The target is a protein from Pseudomonadota annotated as dihydrodipicolinate reductase, possibly a single domain of it. The site is mostly β-strand, with a few adjoining loops, and mixes hydrophobic and polar side chains.

Target sequence: MKLKLGNTGRALAAALALSAAAGGALAQNFITSKAEVEQLLSGATFIGVYLRTESAYTLKFGSDGMLTDTTGAKARWWVDEQARYCREWLDGKLKGNTACMNVEFEDGQVALYSEGKKVVEGIVTGN

Starting nanobody (VHH): QLQLVESGGGLVQAGGSMRLSCAASGSSGFYISGWHRQAPGKQRELVAAIIDGIIYYDDSVKGRFTISRDNTKNTVYLQMNSLKVEDTAVYYCARMVYRGGSSKMYWGQGTQVTVSS

Backbone model:
């Protein structure tokens, strides 16, 4: 993930901006139960695409609250009271960066949304 | 629509090797290919996946299984070495195809792999 170091920020988790180009489909089916998101993700592996760049993106969610990304970077993960998947990076270039994302699940497919924009999409397995 | 057909399964002794193939009919574009398995009485689990040169293996098969693609044949393979009785399952190939910010999952019919001791 290319978080920017500058406070110039386009926010940018910027790398994330583009998925909305698909015409603003707002019929989102976010999981609204914290327990359901926890059950979906705990012990699971997500394999998918970071939509802005169409780059491969993987997360392995440990049931102990730790995750590992494509590069081997580690994060702490949890689900908040709004049923969002949250993570905080513990090493790598993005150490300390925290974000929470809504989770959409349909037919074995998972999408993660940051601030209303779909940012990654893929499959989840192992739960 | 895209259809996936697995082949190559069967009976093999523990310690042996087997290669599964997943041939796709139809255009696919950018996609994730995966192999999943379902043992009797258990839930289906991802075994291996490949996208754009990045490869995932479940810890239970790492070092023994190899996923690969042949784009000229629109086929994905799973080479399984050092097979164990616990690798016995129905193996399914899957492909998630991306089209400009959306995706669709396709599944094969499954092929049985039985590892005897």
């Amino acid at each position: 993930m290319k978080l920017k170091l500058g406070n110039t920020g386009r926010a940018l988790a910027a790398a994330l901006a583009l998925s909305a180009a698909a015409g603003g489909a707002l019929a989102q089916n976010f999981i609204t139960s914290k327990a359901e998101v926890e059950q979906l993700l705990s012990g699971a592996t997500f394999i998918g695409v970071y939509l802005r760049t169409e780059s491969a993106y993987t997360l392995k969610f440990g049931s102990d609250g730790m995750l590992t990304d494509t590069t081997g970077a580690k994060a702490r993960w949890w689900v908040d009271e709004q049923a969002r998947y949250c993570r905080e990076w513990l090493d790598g270039k993005l150490k300390g960066n925290t974000a929470c994302m809504n989770v959409e699940f349909e037919d074995g497919q998972v999408a993660l949304y940051s601030e209303g924009k779909k940012v990654v999409e893929g499959i989840v397995t192992g739960n | 629509q895209l259809q996936l057909v697995e082949s190559g399964g069967g009976l093999v002794q523990a310690g042996g090797s087997m290669r599964l193939s997943c041939a796709a009919s139809g255009s696919s574009g950018f996609y994730i290919s995966g192999w999943h398995r379902q043992a009797p009485g258990k839930q289906r689990e991802l075994v291996a996946a490949i996208i754009d040169g990045i490869i995932y293996y479940d810890d239970s098969v790492k070092g023994r299984f190899t996923i690969s693609r042949d784009n000229t044949k629109n086929t994905v393979y799973l080479q399984m070495n050092s097979l164990k009785v616990e690798d016995t399952a129905v193996y399914y190939c899957a492909r998630m195809v991306y089209r400009g910010g959306s995706s669709k999952m396709y599944w094969g019919q499954g092929t049985q792999v039985t590892v005897s001791s």

Residues are numbered sequentially along each chain, not by an antibody scheme. All structures are computed, and the binding outcomes reflect how a prediction model rates each interface, not measurements. The starting nanobody, our first working design, cannot be placed reliably on the target.

## Step 1: CDR3

S103R+K104Q is predicted to impair binding and is dropped. It shifts a positive charge one place along the binder's loop, but neither version docks convincingly, so contacts cannot explain the loss.

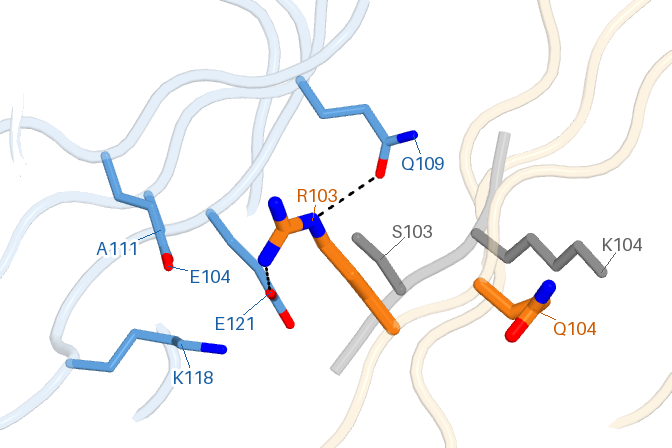
S103R+K104Q near target Gln109 and Glu121, with old side chains gray, new ones orange and target residues blue. Here and below, any dashes link polar atoms that lie close in one sampled model; the description keeps to bonds found in a majority of the models.

## Step 2: CDR2 and CDR3

I54T+M105L leaves predicted binding about level. Making binder position 54 polar and giving 105 a branched side chain produces no dependable pose, and the working design stays.

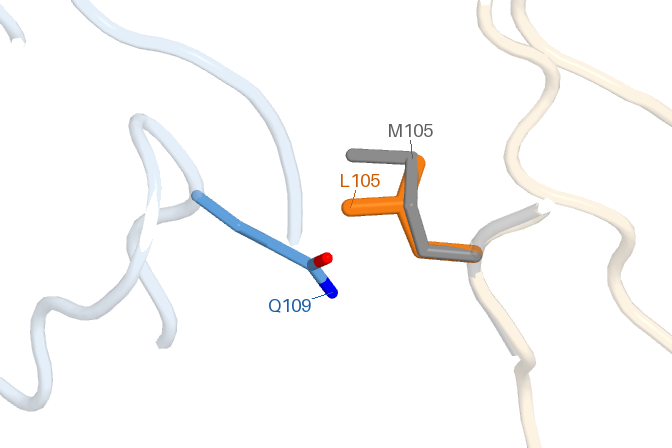
M105L beside target Gln109, with the old binder overlaid on the new pose.

## Step 3: CDR1 and CDR2

I32V+I51M makes little difference to the prediction and is not kept. Both binder positions stay hydrophobic, one smaller and one more flexible, and placement remains uncertain.

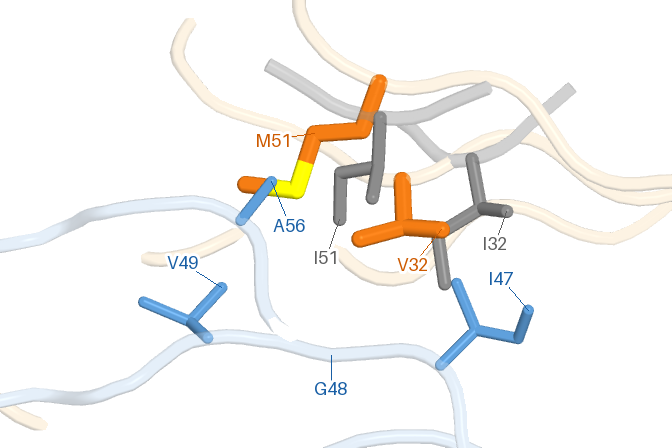
I32V+I51M near target Ile47, Gly48, Val49 and Ala56.

## Step 4: CDR2 and CDR3

Y56L+M96Q is predicted to be tolerated, without a gain. A pose does emerge: binder Leu56 rests against target Leu3, Ile47 and Thr125, while binder Gln96 hydrogen-bonds to target Glu121. The pair is not carried forward.

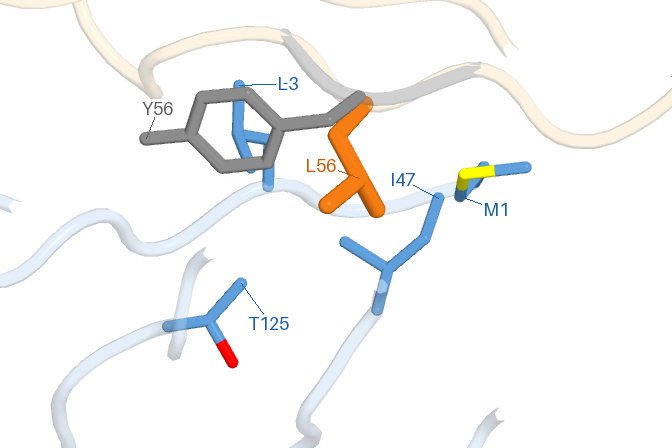
Y56L near target Leu3, Ile47 and Thr125, with the old binder overlaid on the new pose.

## Step 5: CDR3

With Y98H+S103H, predicted affinity is essentially unchanged. Two polar rings in the binder's loop leave its position unresolved, so the starting sequence remains.

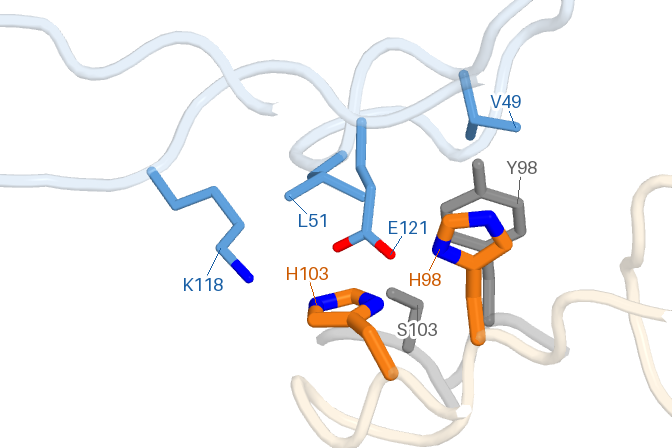
Y98H+S103H near target Val49, Leu51 and Glu121, with the old binder overlaid on the new pose.

## Step 6: CDR3

S103G+K104R is predicted to improve binding and becomes the working design. The previously unplaced binder now docks, its Gly103 backbone hydrogen-bonded to target Glu121, while its Arg104 finds no consistent partner. Glycine's flexibility may let the backbone approach, though neither change is tested alone.

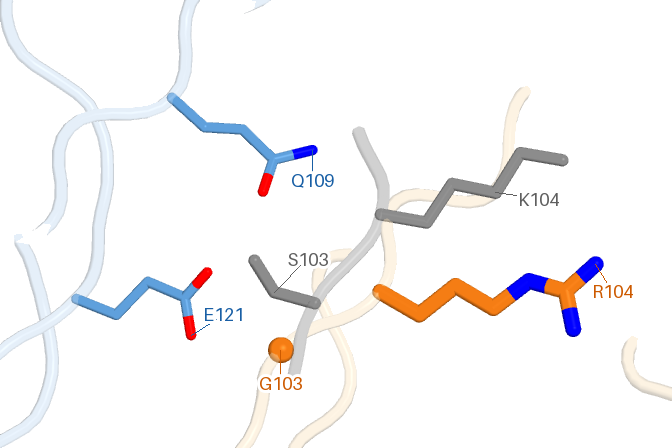
S103G+K104R with target Gln109 and Glu121.

## Step 7: CDR2

A49G+Y56H comes out behind in the prediction and is discarded. Binder Ala49 only grazes target Ile47, whereas binder Tyr56 lies against target Ile47 and Thr125. The variant has no reliable pose, perhaps because the smaller, more polar histidine covers that patch poorly.

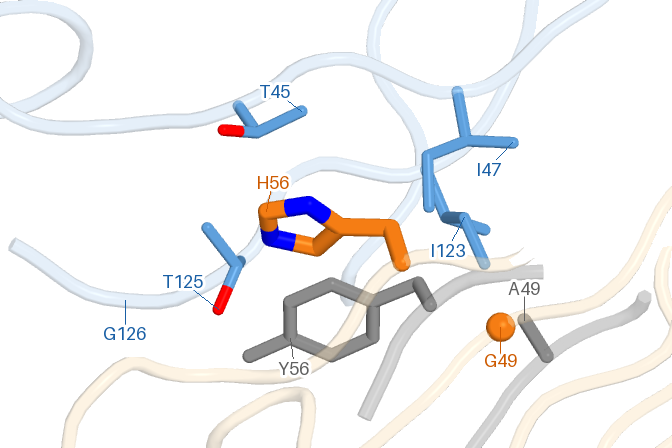
A49G+Y56H near target Thr45, Ile47 and Thr125.

## Step 8: CDR1 and CDR3

F30L+G101S is predicted to be neutral and is not adopted. Binder Leu30 keeps phenylalanine's contacts with target Val49 and Glu54, suggesting that a ring is unnecessary. Binder Ser101 replaces glycine's faint contacts with a backbone hydrogen bond to target Lys118, for no net benefit.

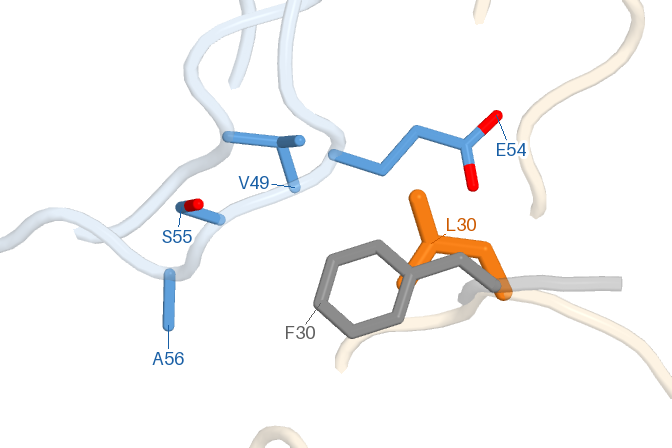
F30L beside target Val49 and Glu54.

## Step 9: CDR1 and CDR3

I32A+S102T is predicted to be severely damaging and is rejected. Beforehand, binder Ile32 sits on target Gly48, and binder Ser102 skims target Lys118 and Glu121; afterwards, docking is uncertain. Glycine leaves the target's backbone exposed, and alanine may be too short to reach it.

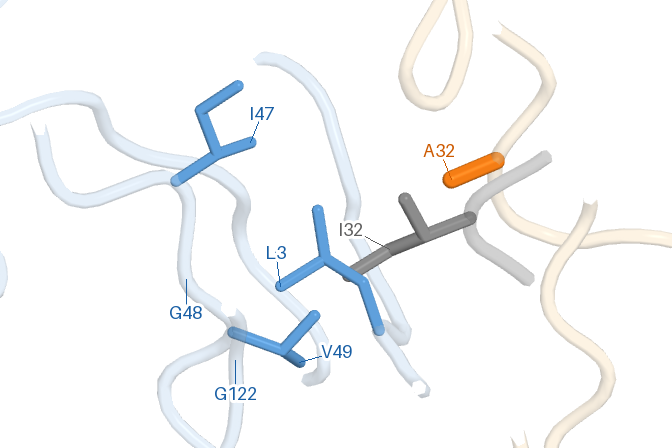
I32A facing target Ile47, Gly48 and Val49.

## Step 10: CDR1 and CDR3

For I32L+G103H, predicted affinity is lower, so the working design stands. With no dependable pose, the binder's contact with target Gly48 and backbone bond to target Glu121 cannot be traced. Leucine's different branching or histidine's bulk could be responsible.

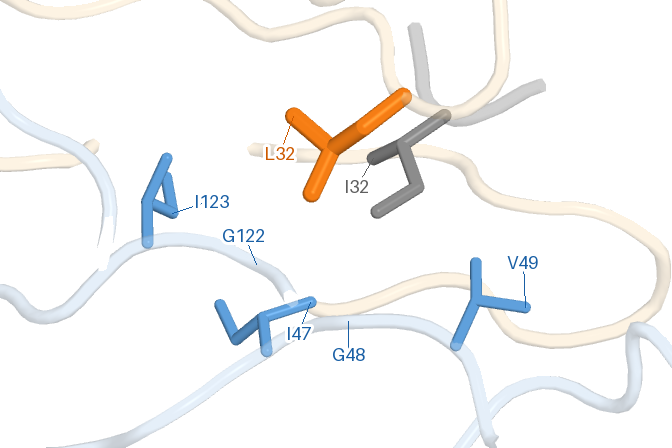
I32L near target Gly48, Gly122 and Ile123.

## Step 11: CDR3

M96L+Y98F comes out far ahead in the prediction, and both changes are kept. Binder Leu96 retains methionine's contacts with target Gln109 and Gly122 and adds Glu121 and Ile123. Binder Phe98 still meets target Val49, Leu51 and Glu121, but lacks tyrosine's hydrogen bond to the Glu121 backbone.

Elsewhere, binder Ile32 shifts from target Gly48 to Ile47, and binder Ile54 reaches target Tyr57. A close nonpolar fit may matter more here than the lost bond, although the two contributions cannot be separated.

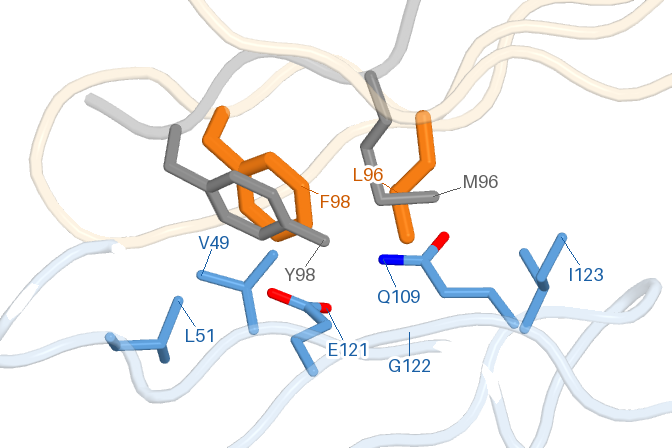
M96L+Y98F among target Val49, Leu51, Gln109, Glu121 and Ile123.

## Step 12: CDR2 and CDR3

Y56L+G103Y is predicted to impair binding greatly and is dropped. Binder Tyr56 spans target Thr45, Ile47 and Thr125, and the binder's Gly103 backbone bonds to target Gln109 and Glu121. The variant cannot be placed reliably. Since leucine at 56 allows a pose in step 4, crowding at 103 is a plausible cause.

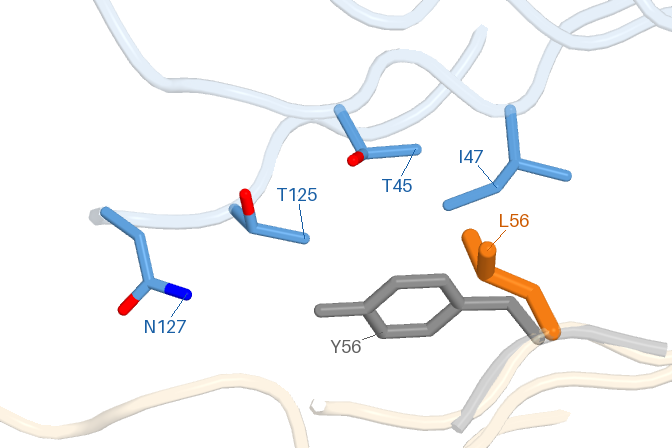
Y56L near target Thr45, Ile47 and Thr125, with the variant overlaid on the earlier pose.

## Step 13: CDR1 and CDR2

F30K+I51V is predicted to be advantageous and joins the working design. Binder Lys30 preserves contact with target Val49 and Glu54 and adds a hydrogen bond to the Glu54 backbone, as suits a long carbon chain with a polar tip. The smaller binder Val51 still touches target Ala56. Binder Ile32 regains target Gly48 and binder Ile54 gains target Thr58, suggesting closer seating.

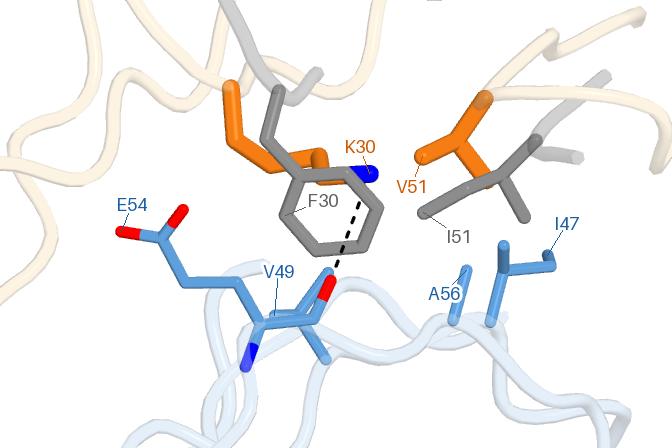
F30K+I51V beside target Val49, Glu54 and Ala56.

## Step 14: CDR2 and CDR3

D52V+S102N lowers predicted affinity and is set aside. Binder Val52 only brushes target Ala56, where aspartate sits snugly, and binder Asn102 loses serine's slight touch on target Lys118. New contacts appear elsewhere, but may not make up for binder Lys30 losing its hydrogen bond and its hold on target Val49.

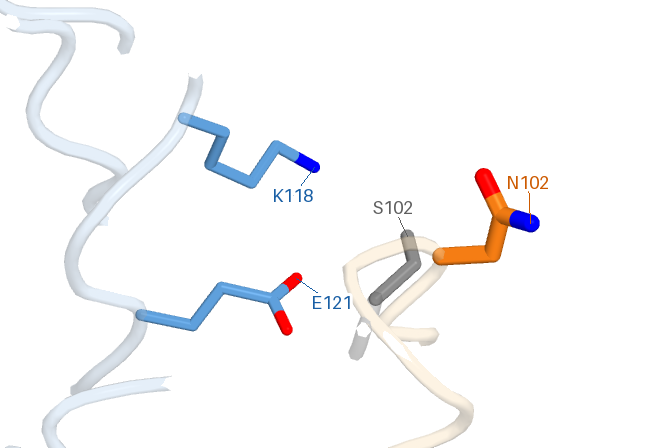
S102N near target Lys118 and Glu121.

## Step 15: CDR1 and CDR2

I32T+Y56G falls far behind in the prediction and is rejected. Binder Ile32 covers target Ile47, Gly48, Val49 and Ile123, and binder Tyr56 covers target Thr45, Ile47 and Thr125. No convincing pose remains, probably because making one side chain polar and removing the other strips away much of the hydrophobic interface.

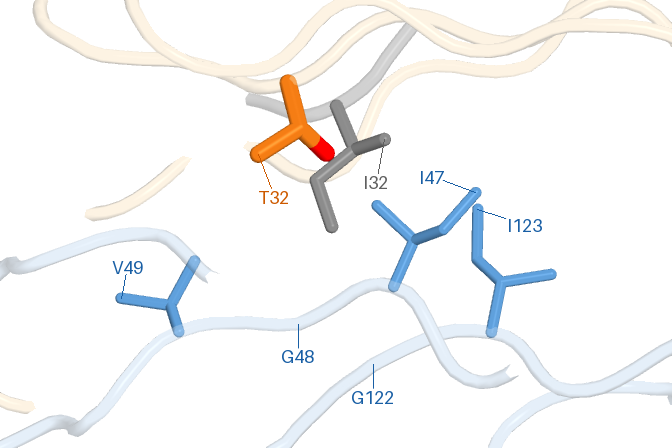
I32T facing target Ile47, Gly48, Val49 and Ile123.

## Step 16: CDR2

With V51I+D52V, predicted affinity is much lower, and neither change is kept. Binder Ile51 maintains contact with target Ala56, but binder Val52 again hardly reaches it. Binder Lys30 leaves target Val49, and binder Arg44 loses its salt bridge to target Asp107. A small loop alteration may thus disturb distant contacts.

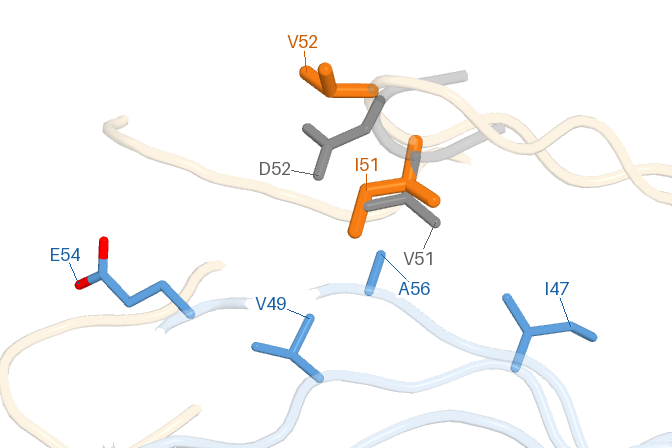
V51I+D52V near target Val49, Glu54 and Ala56.

## Step 17: CDR3

L96F+G101L is predicted to be very damaging and is discarded. Binder Phe96 adds target Ile123 to leucine's contacts, and binder Leu101 forms a backbone hydrogen bond to target Lys118, where glycine merely grazes target Leu51. However, binder Ile32 loses target Gly48 and Val49, and binder Ile54 loses target Thr58. Extra bulk in CDR3 may lever the other loops away.

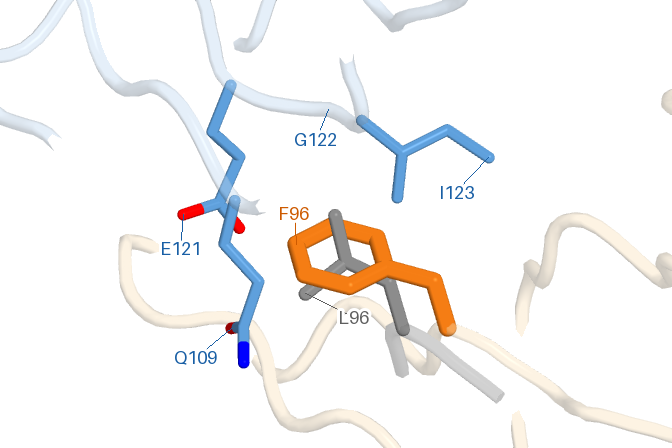
L96F against target Gln109, Glu121, Gly122 and Ile123.

## Step 18: CDR2 and CDR3

V51L+S102G is predicted to impair binding and is not retained. Binder Leu51 reaches beyond target Ala56 to Ile47 and Gly48, while binder Gly102 only skims target Glu121. Binder Ile32 loses target Ile47, and binder Lys30 loses target Val49 and its hydrogen bond, so leucine may be displacing its neighbours.

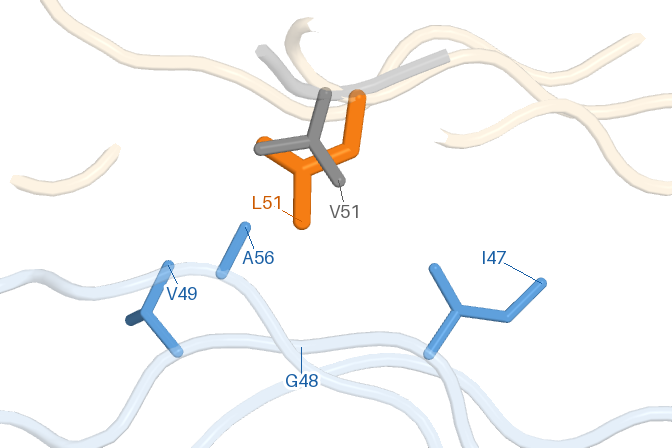
V51L near target Ile47, Gly48 and Ala56.

## What this target wants

The best design is that of step 13, which carries F30K+I51V+M96L+Y98F+S103G+K104R. It comes out far ahead of the start in the prediction, with a confidently modelled interface.

Final sequence: QLQLVESGGGLVQAGGSMRLSCAASGSSGKYISGWHRQAPGKQRELVAAIVDGIIYYDDSVKGRFTISRDNTKNTVYLQMNSLKVEDTAVYYCARLVFRGGSGRMYWGQGTQVTVSS

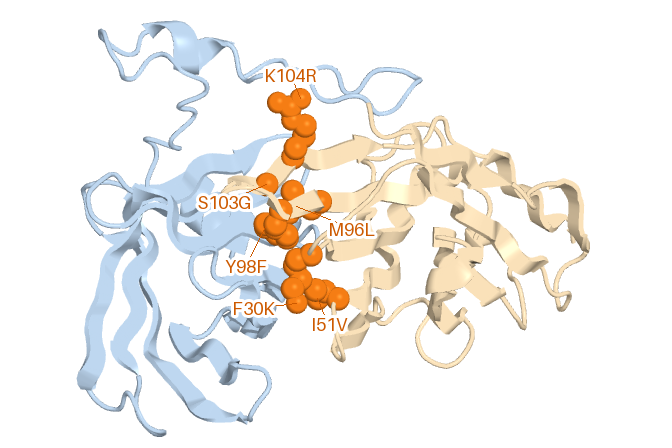
The final complex, with the target pale blue, the binder pale orange and side chains that differ from the start as orange spheres.

The predictions favor close hydrophobic coverage of the target's strands: binder Ile32 and Tyr56 around target Ile47, binder Phe98 against target Val49 and Leu51, and a medium-sized binder Leu96 over target Gly122. Binder Val51, Asp52 and Ile54 gather around target Ala56. Polar links complete the interface, from binder Lys30 to the target's Glu54 backbone, from the binder's Gly103 backbone to target Glu121, and from binder framework residues Arg44 and Trp107 to target Asp107.

In the binder, the predictions disfavor replacing Ile32, shrinking Tyr56, placing valine at 52, and adding bulk at 51, 96 or 103. Because the changes come in pairs, each preference is an inference. Overall, they favor side chains that fit without costing their neighbours contact with the target.